The binder covers two adjoining surfaces of the bacterial sporulation protein YabP: a stretch of strands and loops with exposed backbone and acidic side chains, and a hydrophobic helix near the C-terminus, together with the loop leading into it.

Target sequence: MGYEVTASTIHHVSMEDRRSLMVSGVEGVDVFDDTHIVLTTIQGVLTITGEGLRIEKLALDGGDLKVEGKIDTLCYEDSVDRSARGFLSRLFG

The starting design, a helical minibinder of 90 residues: SSELREILEAIKERVKEVDDSMELLKAMAALYNVLRLVAKEKDEEEKKEFVEIAKEVYSIIKEKEKELGIEDEVHRNVLKSIEKKLKELQ

Computed backbone of the complex, before any changes:
Amino acid sequence: MGYEVTASTIHHVSMEDRRSLMVSGVEGVDVFDDTHIVLTTIQGVLTITGEGLRIEKLALDGGDLKVEGKIDTLCYEDSVDRSARGFLSRLFG
Amino acid sequence: SSELREILEAIKERVKEVDDSMELLKAMAALYNVLRLVAKEKDEEEKKEFVEIAKEVYSIIKEKEKELGIEDEVHRNVLKSIEKKLKELQ
């Protein structure tokens, strides 16, 4: 059987009690630690801020992410620096 | 491009140094992001080189997961995503 679940073609965000966040349409994770998660999504770059943030589920081929923690903000940007220097700084700096 | 080679080599060296599951997951996410860029590389010879480096990183990641006893679903799913992307690029 060769059927596979295809990557999401929509960007959906759901949040329960500012503690559980589910996101679809994720193309990659650029930054994550206990206070910041930055995602490349099909609708732009999404920055999630909070406290005690943990990734509970991450399926990059399907574009799904589940975050647990205290959610403070969700902010979108339509463009991001894609240079190698910027990339390295975001991940290792 | 030379930038992609530099990034892949940096990830490879970083993975060798990691000693916990969260730092490994960060390196795995970085590898996946770079593979998305490698997929767009127009120079077929360079693309082949980058894929070979990425396969080396993938192998090191698997060794590290074994060494650190990592068996959780998050790491497993990200590793599968990397594997699938590598197969698509071969």

All structures and outcomes here are computed rather than measured, so real binding may differ. Each round mutates the baseline, meaning the best design so far.

## Round 1: R36H

Could you say whether R36H is a favourable change for predicted binding?

No, it is strongly unfavourable and is dropped. Arg36, on binder helix 2, lies against target Glu27, forming a salt bridge with its side chain and a hydrogen bond to its backbone. Histidine, shorter and mostly uncharged, hardly reaches Glu27, which probably explains the loss.

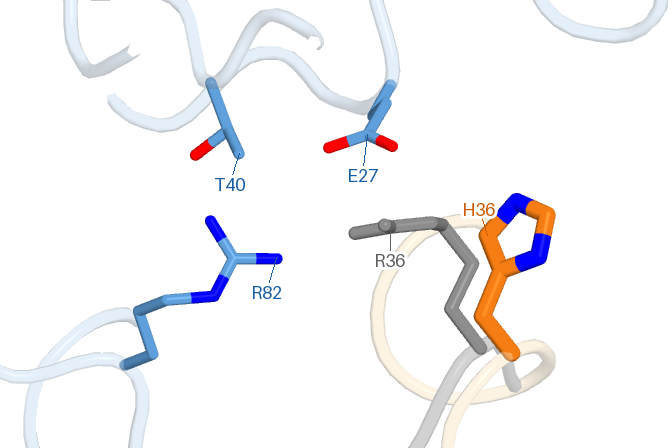
R36H is shown with the old side chain in gray, the new one in orange, and target Glu27, Thr40 and Arg82 in blue. Only one of the repeated predictions is pictured each time, with dashes for its possible hydrogen bonds; only those that persist from model to model count as bonds in the text.

## Round 2: E3I

Does predicted binding rise after E3I?

No, it falls steeply, and the baseline stands. Glu3, on binder helix 1, only grazes target Ala84, yet with isoleucine there the complex cannot be modelled reliably. So faint a contact does not explain so large an effect.

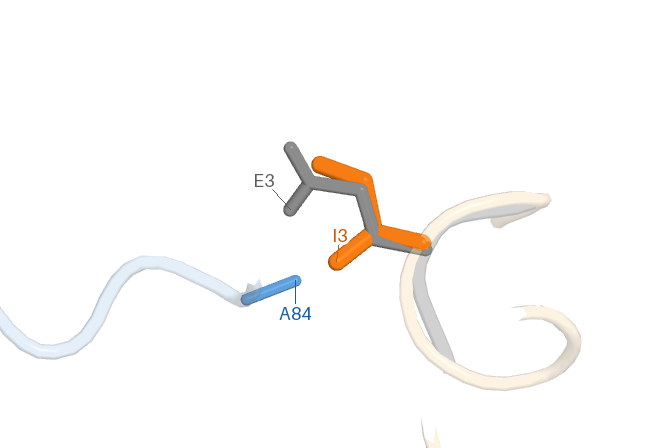
E3I is shown beside target Ala84.

## Round 3: I11A

Does I11A help or hurt modelled binding?

It helps, and joins the baseline. Ile11, on binder helix 1, rests against target Phe92, whereas alanine only brushes Leu88 and Phe92. Reduced contact is no obvious advantage, but a smaller side chain may leave the target helix more room to settle.

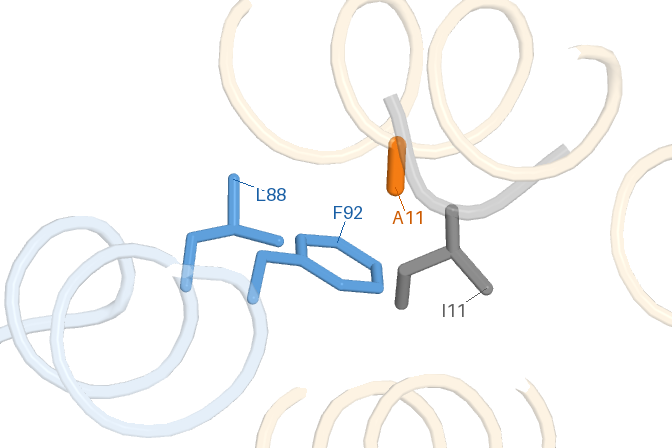
I11A is shown with target Leu88 and Phe92.

## Round 4: E3S+Y32W+R36Y

Is E3S+Y32W+R36Y expected to be favourable for binding?

No, it is very unfavourable, and none of it is kept. In the baseline, binder Glu3 skims the target loop from Ser83 to Arg85, while binder Tyr32 and Arg36 hydrogen-bond to the backbone of target Leu60 and Glu27, respectively. The mutant has no dependable placement, so its contacts are unknown. Losing Arg36 is a plausible contributor, given round 1.

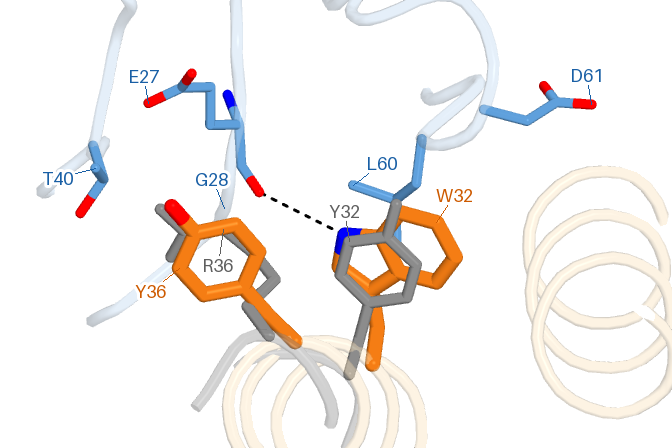
Y32W and R36Y are shown with target Glu27, Leu60 and Asp61.

## Round 5: I7T+R36M+K84H

Can you determine whether computed binding rises after I7T+R36M+K84H?

It falls, so the baseline is unchanged. Binder Thr7 keeps the isoleucine's contacts with target Ala84 and Leu88 but loses Arg85. Binder Met36 scarcely meets target Glu27, and His84, on binder helix 4, makes a hydrogen bond to target Asp61 where lysine made a salt bridge. The lost charge pairing may be responsible, though the effects cannot be separated.

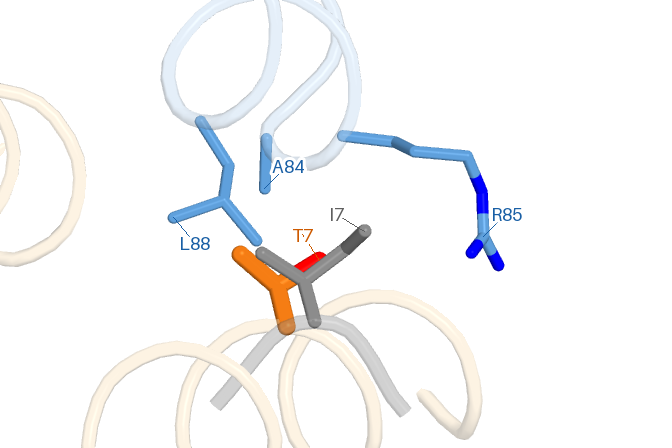
I7T is shown with target Ala84, Arg85 and Leu88.

## Round 6: E3Y+I7W+N77F

Is E3Y+I7W+N77F predicted to help or hurt?

It hurts badly and is discarded. Baseline Ile7 sits against target Ala84, Arg85 and Leu88, while binder Glu3 lightly touches the same loop and binder Asn77 grazes target Leu58. With aromatics at all three positions, the binder's placement becomes uncertain. Crowding is possible, but there are no trustworthy contacts to show it.

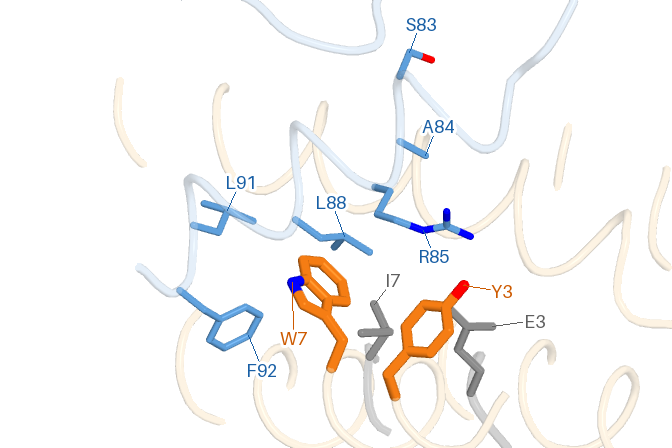
I7W and E3Y are shown with target Ser83, Ala84, Arg85 and Leu88.

## Round 7: Y32F

Would you call Y32F favourable for modelled binding?

No, it is unfavourable, and tyrosine stays. Both rings, projecting from binder helix 2, pack against target Leu60, but only tyrosine has a hydroxyl to bond with that residue's backbone. The comparison suggests that this hydrogen bond adds something that packing alone cannot supply.

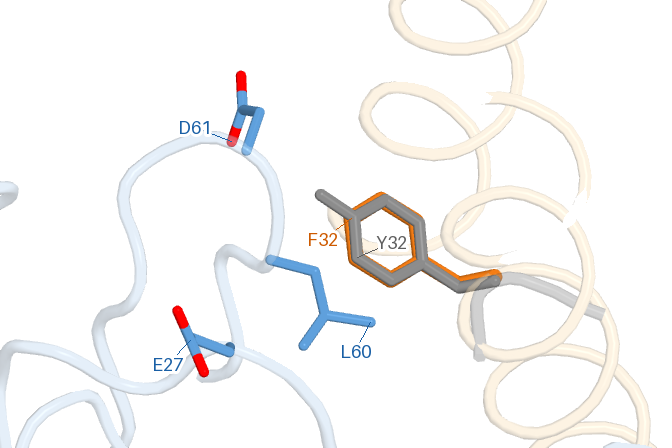
Y32F is shown with target Glu27, Leu60 and Asp61.

## Round 8: N33T

Is binding expected to rise after N33T?

No, it drops sharply, and asparagine stays. Asn33, on binder helix 2, hydrogen-bonds to the backbone of target Val29 and leans on Phe87, linking the target's strand and helix. Threonine makes only glancing contact with target Gly28, Val29 and Asp30. The binder shifts and loses packing elsewhere against target Ala84, Arg85 and Phe92, suggesting that the asparagine helps position the whole interface.

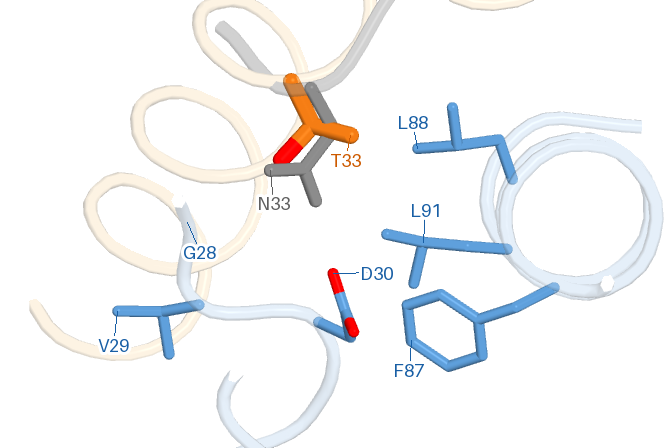
N33T is shown with target Gly28, Val29, Asp30 and Phe87.

## Round 9: I7E+M22Y+E23D

Does I7E+M22Y+E23D help or hurt predicted binding?

It helps, and all three mutations are carried forward. Binder Glu7 still lies against target Ala84 and Arg85, and now hydrogen-bonds to the backbone of Gly86 and Leu88. A carboxylate suits this spot, since the start of a helix exposes backbone NH groups.

On binder helix 2, Tyr22 contacts target Phe32 as methionine did, Asp23 meets target Phe92 where glutamate only grazed Leu91, and Lys26 gains a bond to the backbone of target Phe32. No single mutation can take the credit.

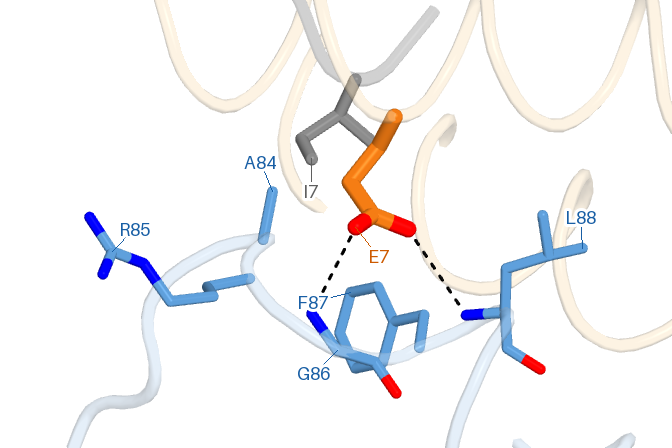
I7E is shown with target Ala84, Arg85, Gly86, Phe87 and Leu88.

## Round 10: E7I+R36K+S81D

Could you say whether E7I+R36K+S81D favours computed binding?

No, it is highly unfavourable and is set aside. Binder Ile7 cannot make the glutamate's backbone bonds, and Lys36 keeps the bond to target Glu27's backbone but loses the salt bridge. On binder helix 4, Asp81 retains serine's bonds to the backbone of target Leu60 and Asp61, but puts a negative charge beside the Asp61 carboxylate, where serine made a hydrogen bond. Binder Tyr32 also loses its bond to Leu60. Any of these may contribute.

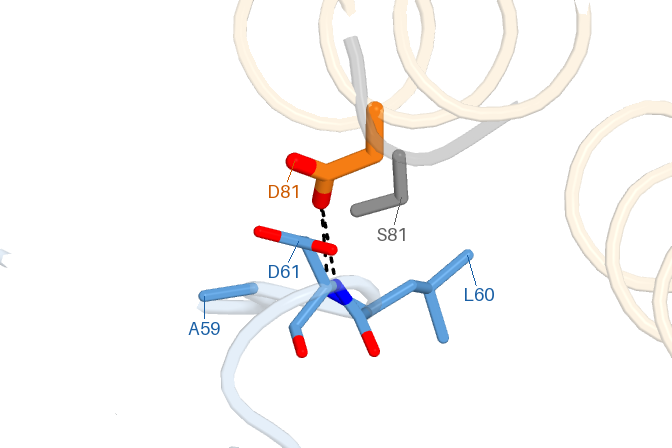
S81D is shown with target Ala59, Leu60 and Asp61.

## Round 11: R14K+V34I+R76M

Does modelled binding rise after R14K+V34I+R76M?

Yes, it rises, and this becomes the baseline. Like their predecessors, binder Lys14 lies against target Leu88 and Phe92, binder Ile34 meets target Phe87, and binder Met76 has no lasting target contact. The gains appear elsewhere: binder Glu7 adds a bond to the backbone of target Phe87, and binder Ala11 and Val18 settle against Leu88 and Phe92, respectively. The target helix may fit more snugly, though which mutation causes this is unclear.

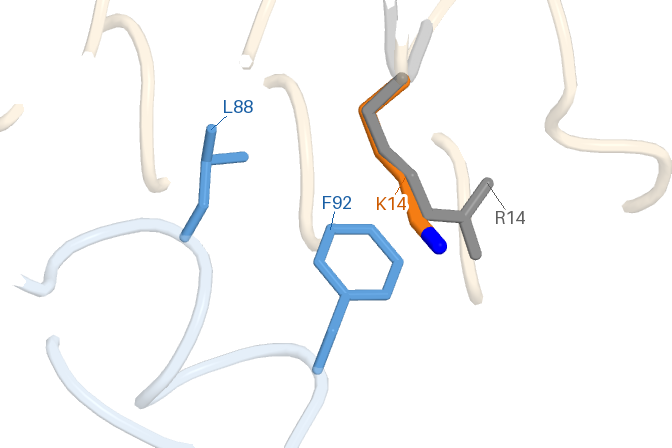
R14K is shown with target Leu88 and Phe92.

## Round 12: A30W+N33F+K84R

Is A30W+N33F+K84R expected to help or hurt?

It hurts greatly, and the baseline holds. Binder Trp30 adds target Leu91 to alanine's contacts with Phe87 and Leu88, and binder Arg84 turns a faint contact with target Asp61 into a salt bridge. However, binder Phe33 rests on target Asp30, giving up the Val29 bond and Phe87 packing, and binder Glu7 loses its bond to Phe87. As in round 8, removing Asn33 is a likely cost.

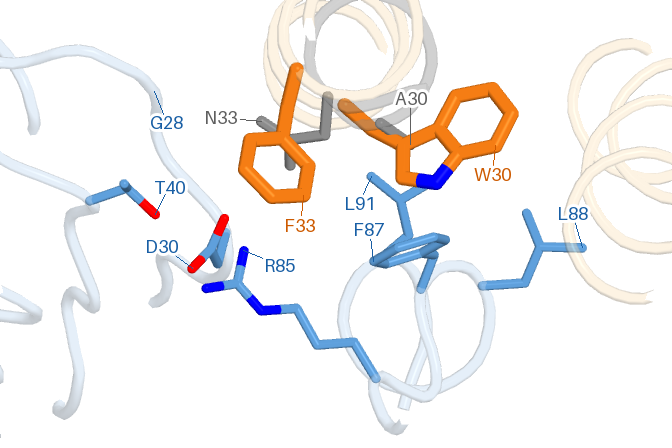
N33F and A30W are shown with target Asp30, Phe87, Leu88 and Leu91.

## Round 13: I34W

Is I34W a favourable change for predicted binding?

No, it is markedly unfavourable and is dropped. Ile34, on binder helix 2, packs against target Phe87. Tryptophan also reaches target Leu88 and Ala84, bonding to the latter's backbone, but the binder moves and its Glu7 loses the bonds to Gly86 and Phe87. The large ring seems to gain its contacts at the expense of the surrounding fit.

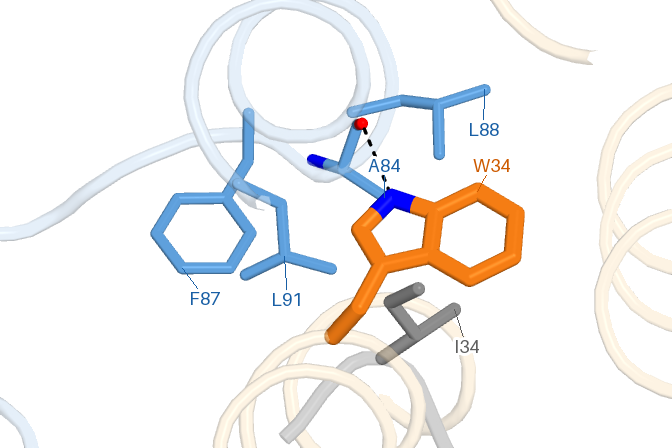
I34W is shown with target Ala84, Phe87, Leu88 and Leu91.

## Round 14: A11R+N33Y+K84N

Can you tell whether computed binding rises after A11R+N33Y+K84N?

It falls a long way, and nothing is kept. Binder Arg11 contacts target Phe92 instead of Leu88, and binder Asn84 hydrogen-bonds to target Asp61, which lysine hardly reached. Binder Tyr33 lies against target Phe87 and Leu88 but lacks the Val29 bond. The binder shifts, loosening Glu7's hold on the target loop. Both the loss of Asn33 and the added bulk at position 11 could be involved.

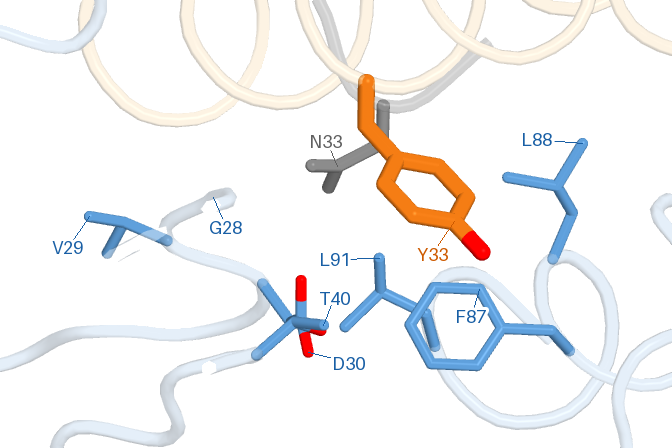
N33Y is shown with target Val29, Phe87 and Leu88.

## Round 15: Y32W+N33K+L37I

Does Y32W+N33K+L37I help or hurt modelled binding?

It hurts severely, leaving the baseline in place. Binder Trp32 bonds to the backbone of target Glu27 rather than Leu60. Binder Lys33 exchanges the Val29 bond for a salt bridge with target Asp30 and a hydrogen bond to Thr40. Binder Ile37 loses leucine's packing against target Ser83, Ala84 and Phe87. The new polar contacts apparently fail to make up for those given up.

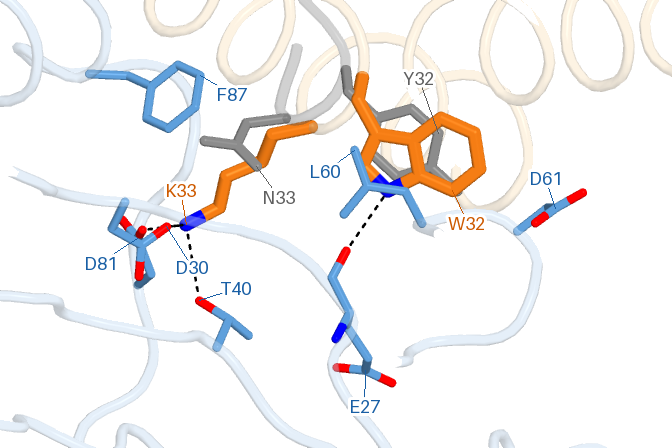
N33K and Y32W are shown with target Glu27, Asp30, Thr40 and Leu60.

## Round 16: E7I+R36K+K40Y

Would you expect E7I+R36K+K40Y to favour binding?

No, the prediction is very unfavourable, and the set is discarded. Binder Ile7 touches target Ala84, Arg85 and Leu88 but forfeits the backbone bonds at the start of the target helix. Binder Lys36 again lacks the salt bridge to target Glu27, and neither residue at binder position 40 engages the target consistently. Round 10 shares E7I+R36K, which casts suspicion on that pair without separating its members.

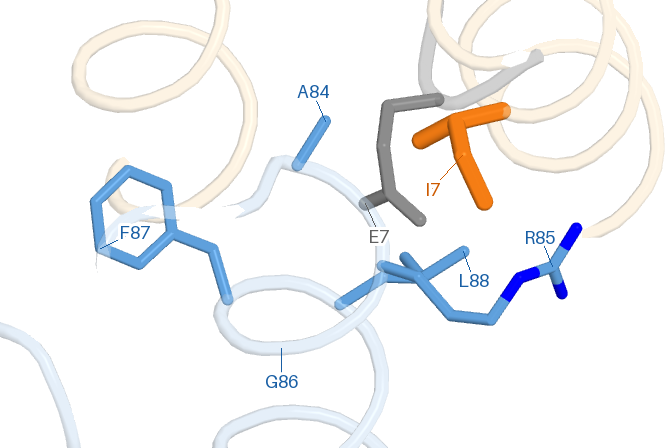
E7I is shown with target Ala84, Arg85, Gly86, Phe87 and Leu88.

## Round 17: E7D+A10G+Y22I

Does predicted binding rise after E7D+A10G+Y22I?

No, it falls, and the baseline stays. Binder Asp7 keeps the charge but only skims target Gly86, Phe87 and Leu88, presumably being too short to bond as glutamate does. Binder Ile22 gives up most of tyrosine's contact with target Phe32. Binder Gly10 grazes target Leu88 just as alanine did, although glycine may also destabilize helix 1.

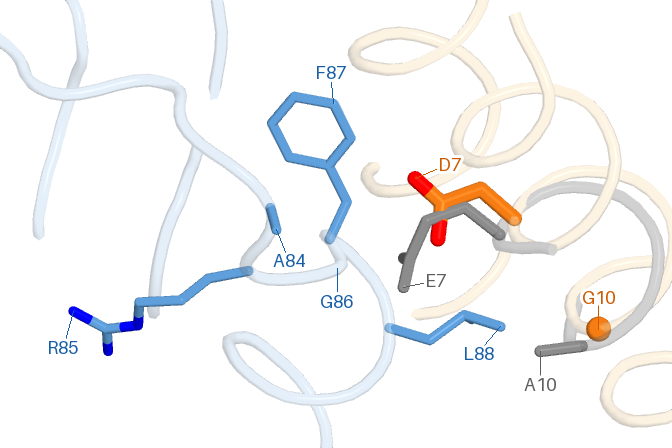
E7D and A10G are shown with target Gly86, Phe87 and Leu88.

## Round 18: E7I+I34M+V74Y

Is E7I+I34M+V74Y predicted to help or hurt?

It hurts a great deal and is not adopted. On binder helix 4, Tyr74 extends valine's contact with target Glu56 to Lys57 and Leu58, and bonds to the backbone of Ile55. Meanwhile, binder Ile7 keeps only the contact with target Ala84, and binder Met34 scarcely reaches target Phe87. The losses around the target helix may outweigh the gains along the strand.

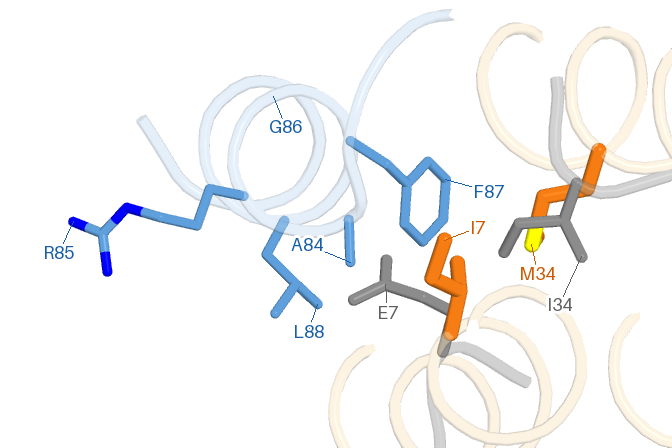
E7I and I34M are shown with target Ala84, Gly86, Phe87 and Leu88.

## The resulting design

The best design overall: SSELREELEAAKEKVKEVDDSYDLLKAMAALYNILRLVAKEKDEEEKKEFVEIAKEVYSIIKEKEKELGIEDEVHMNVLKSIEKKLKELQ

It combines I11A, I7E+M22Y+E23D and R14K+V34I+R76M. Its predicted binding is far better than that of the starting design, and its interface is modelled with confidence.

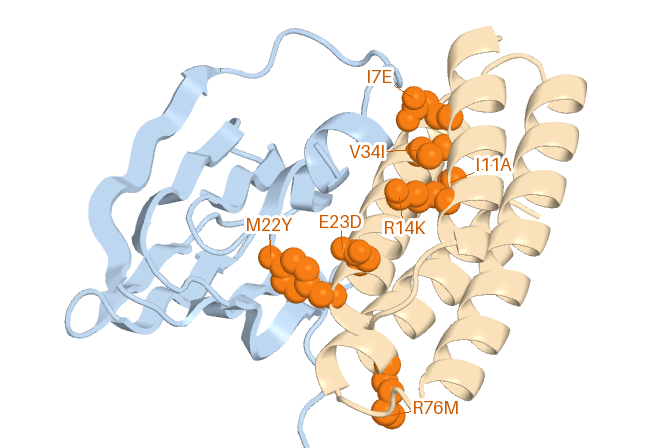
The whole final complex is shown with the target in pale blue, the binder in pale orange, and side chains that differ from the start as orange spheres.

## What YabP wants from a binder

Along the target's strands and adjacent loop, the predictions favour side chains that hydrogen-bond to exposed backbone. Single mutations support binder Arg36 at target Glu27, where it also pairs charges, binder Asn33 at target Val29, and binder Tyr32 at target Leu60. The small, neutral binder Ser81 appears to suit target Leu60 and Asp61, though it is only ever changed alongside other residues.

At the target helix, the favoured designs use binder Glu7 to reach the backbone from Gly86 to Leu88, a preference also inferred from combined mutations. They cradle the hydrophobic face of target Phe87, Leu88 and Phe92 with a small residue at binder position 11, together with Ala30, the medium-sized Ile34 and Leu37, and the long side chain of Lys14.

The predictions argue against trading away those backbone bonds or putting tryptophan at binder position 34 and, less directly, against an acid beside target Asp61. Binder Glu3 is also best retained, since isoleucine there fares far worse for reasons the contacts do not reveal. Extra local contacts are a poor guide when they come with losses elsewhere in the interface.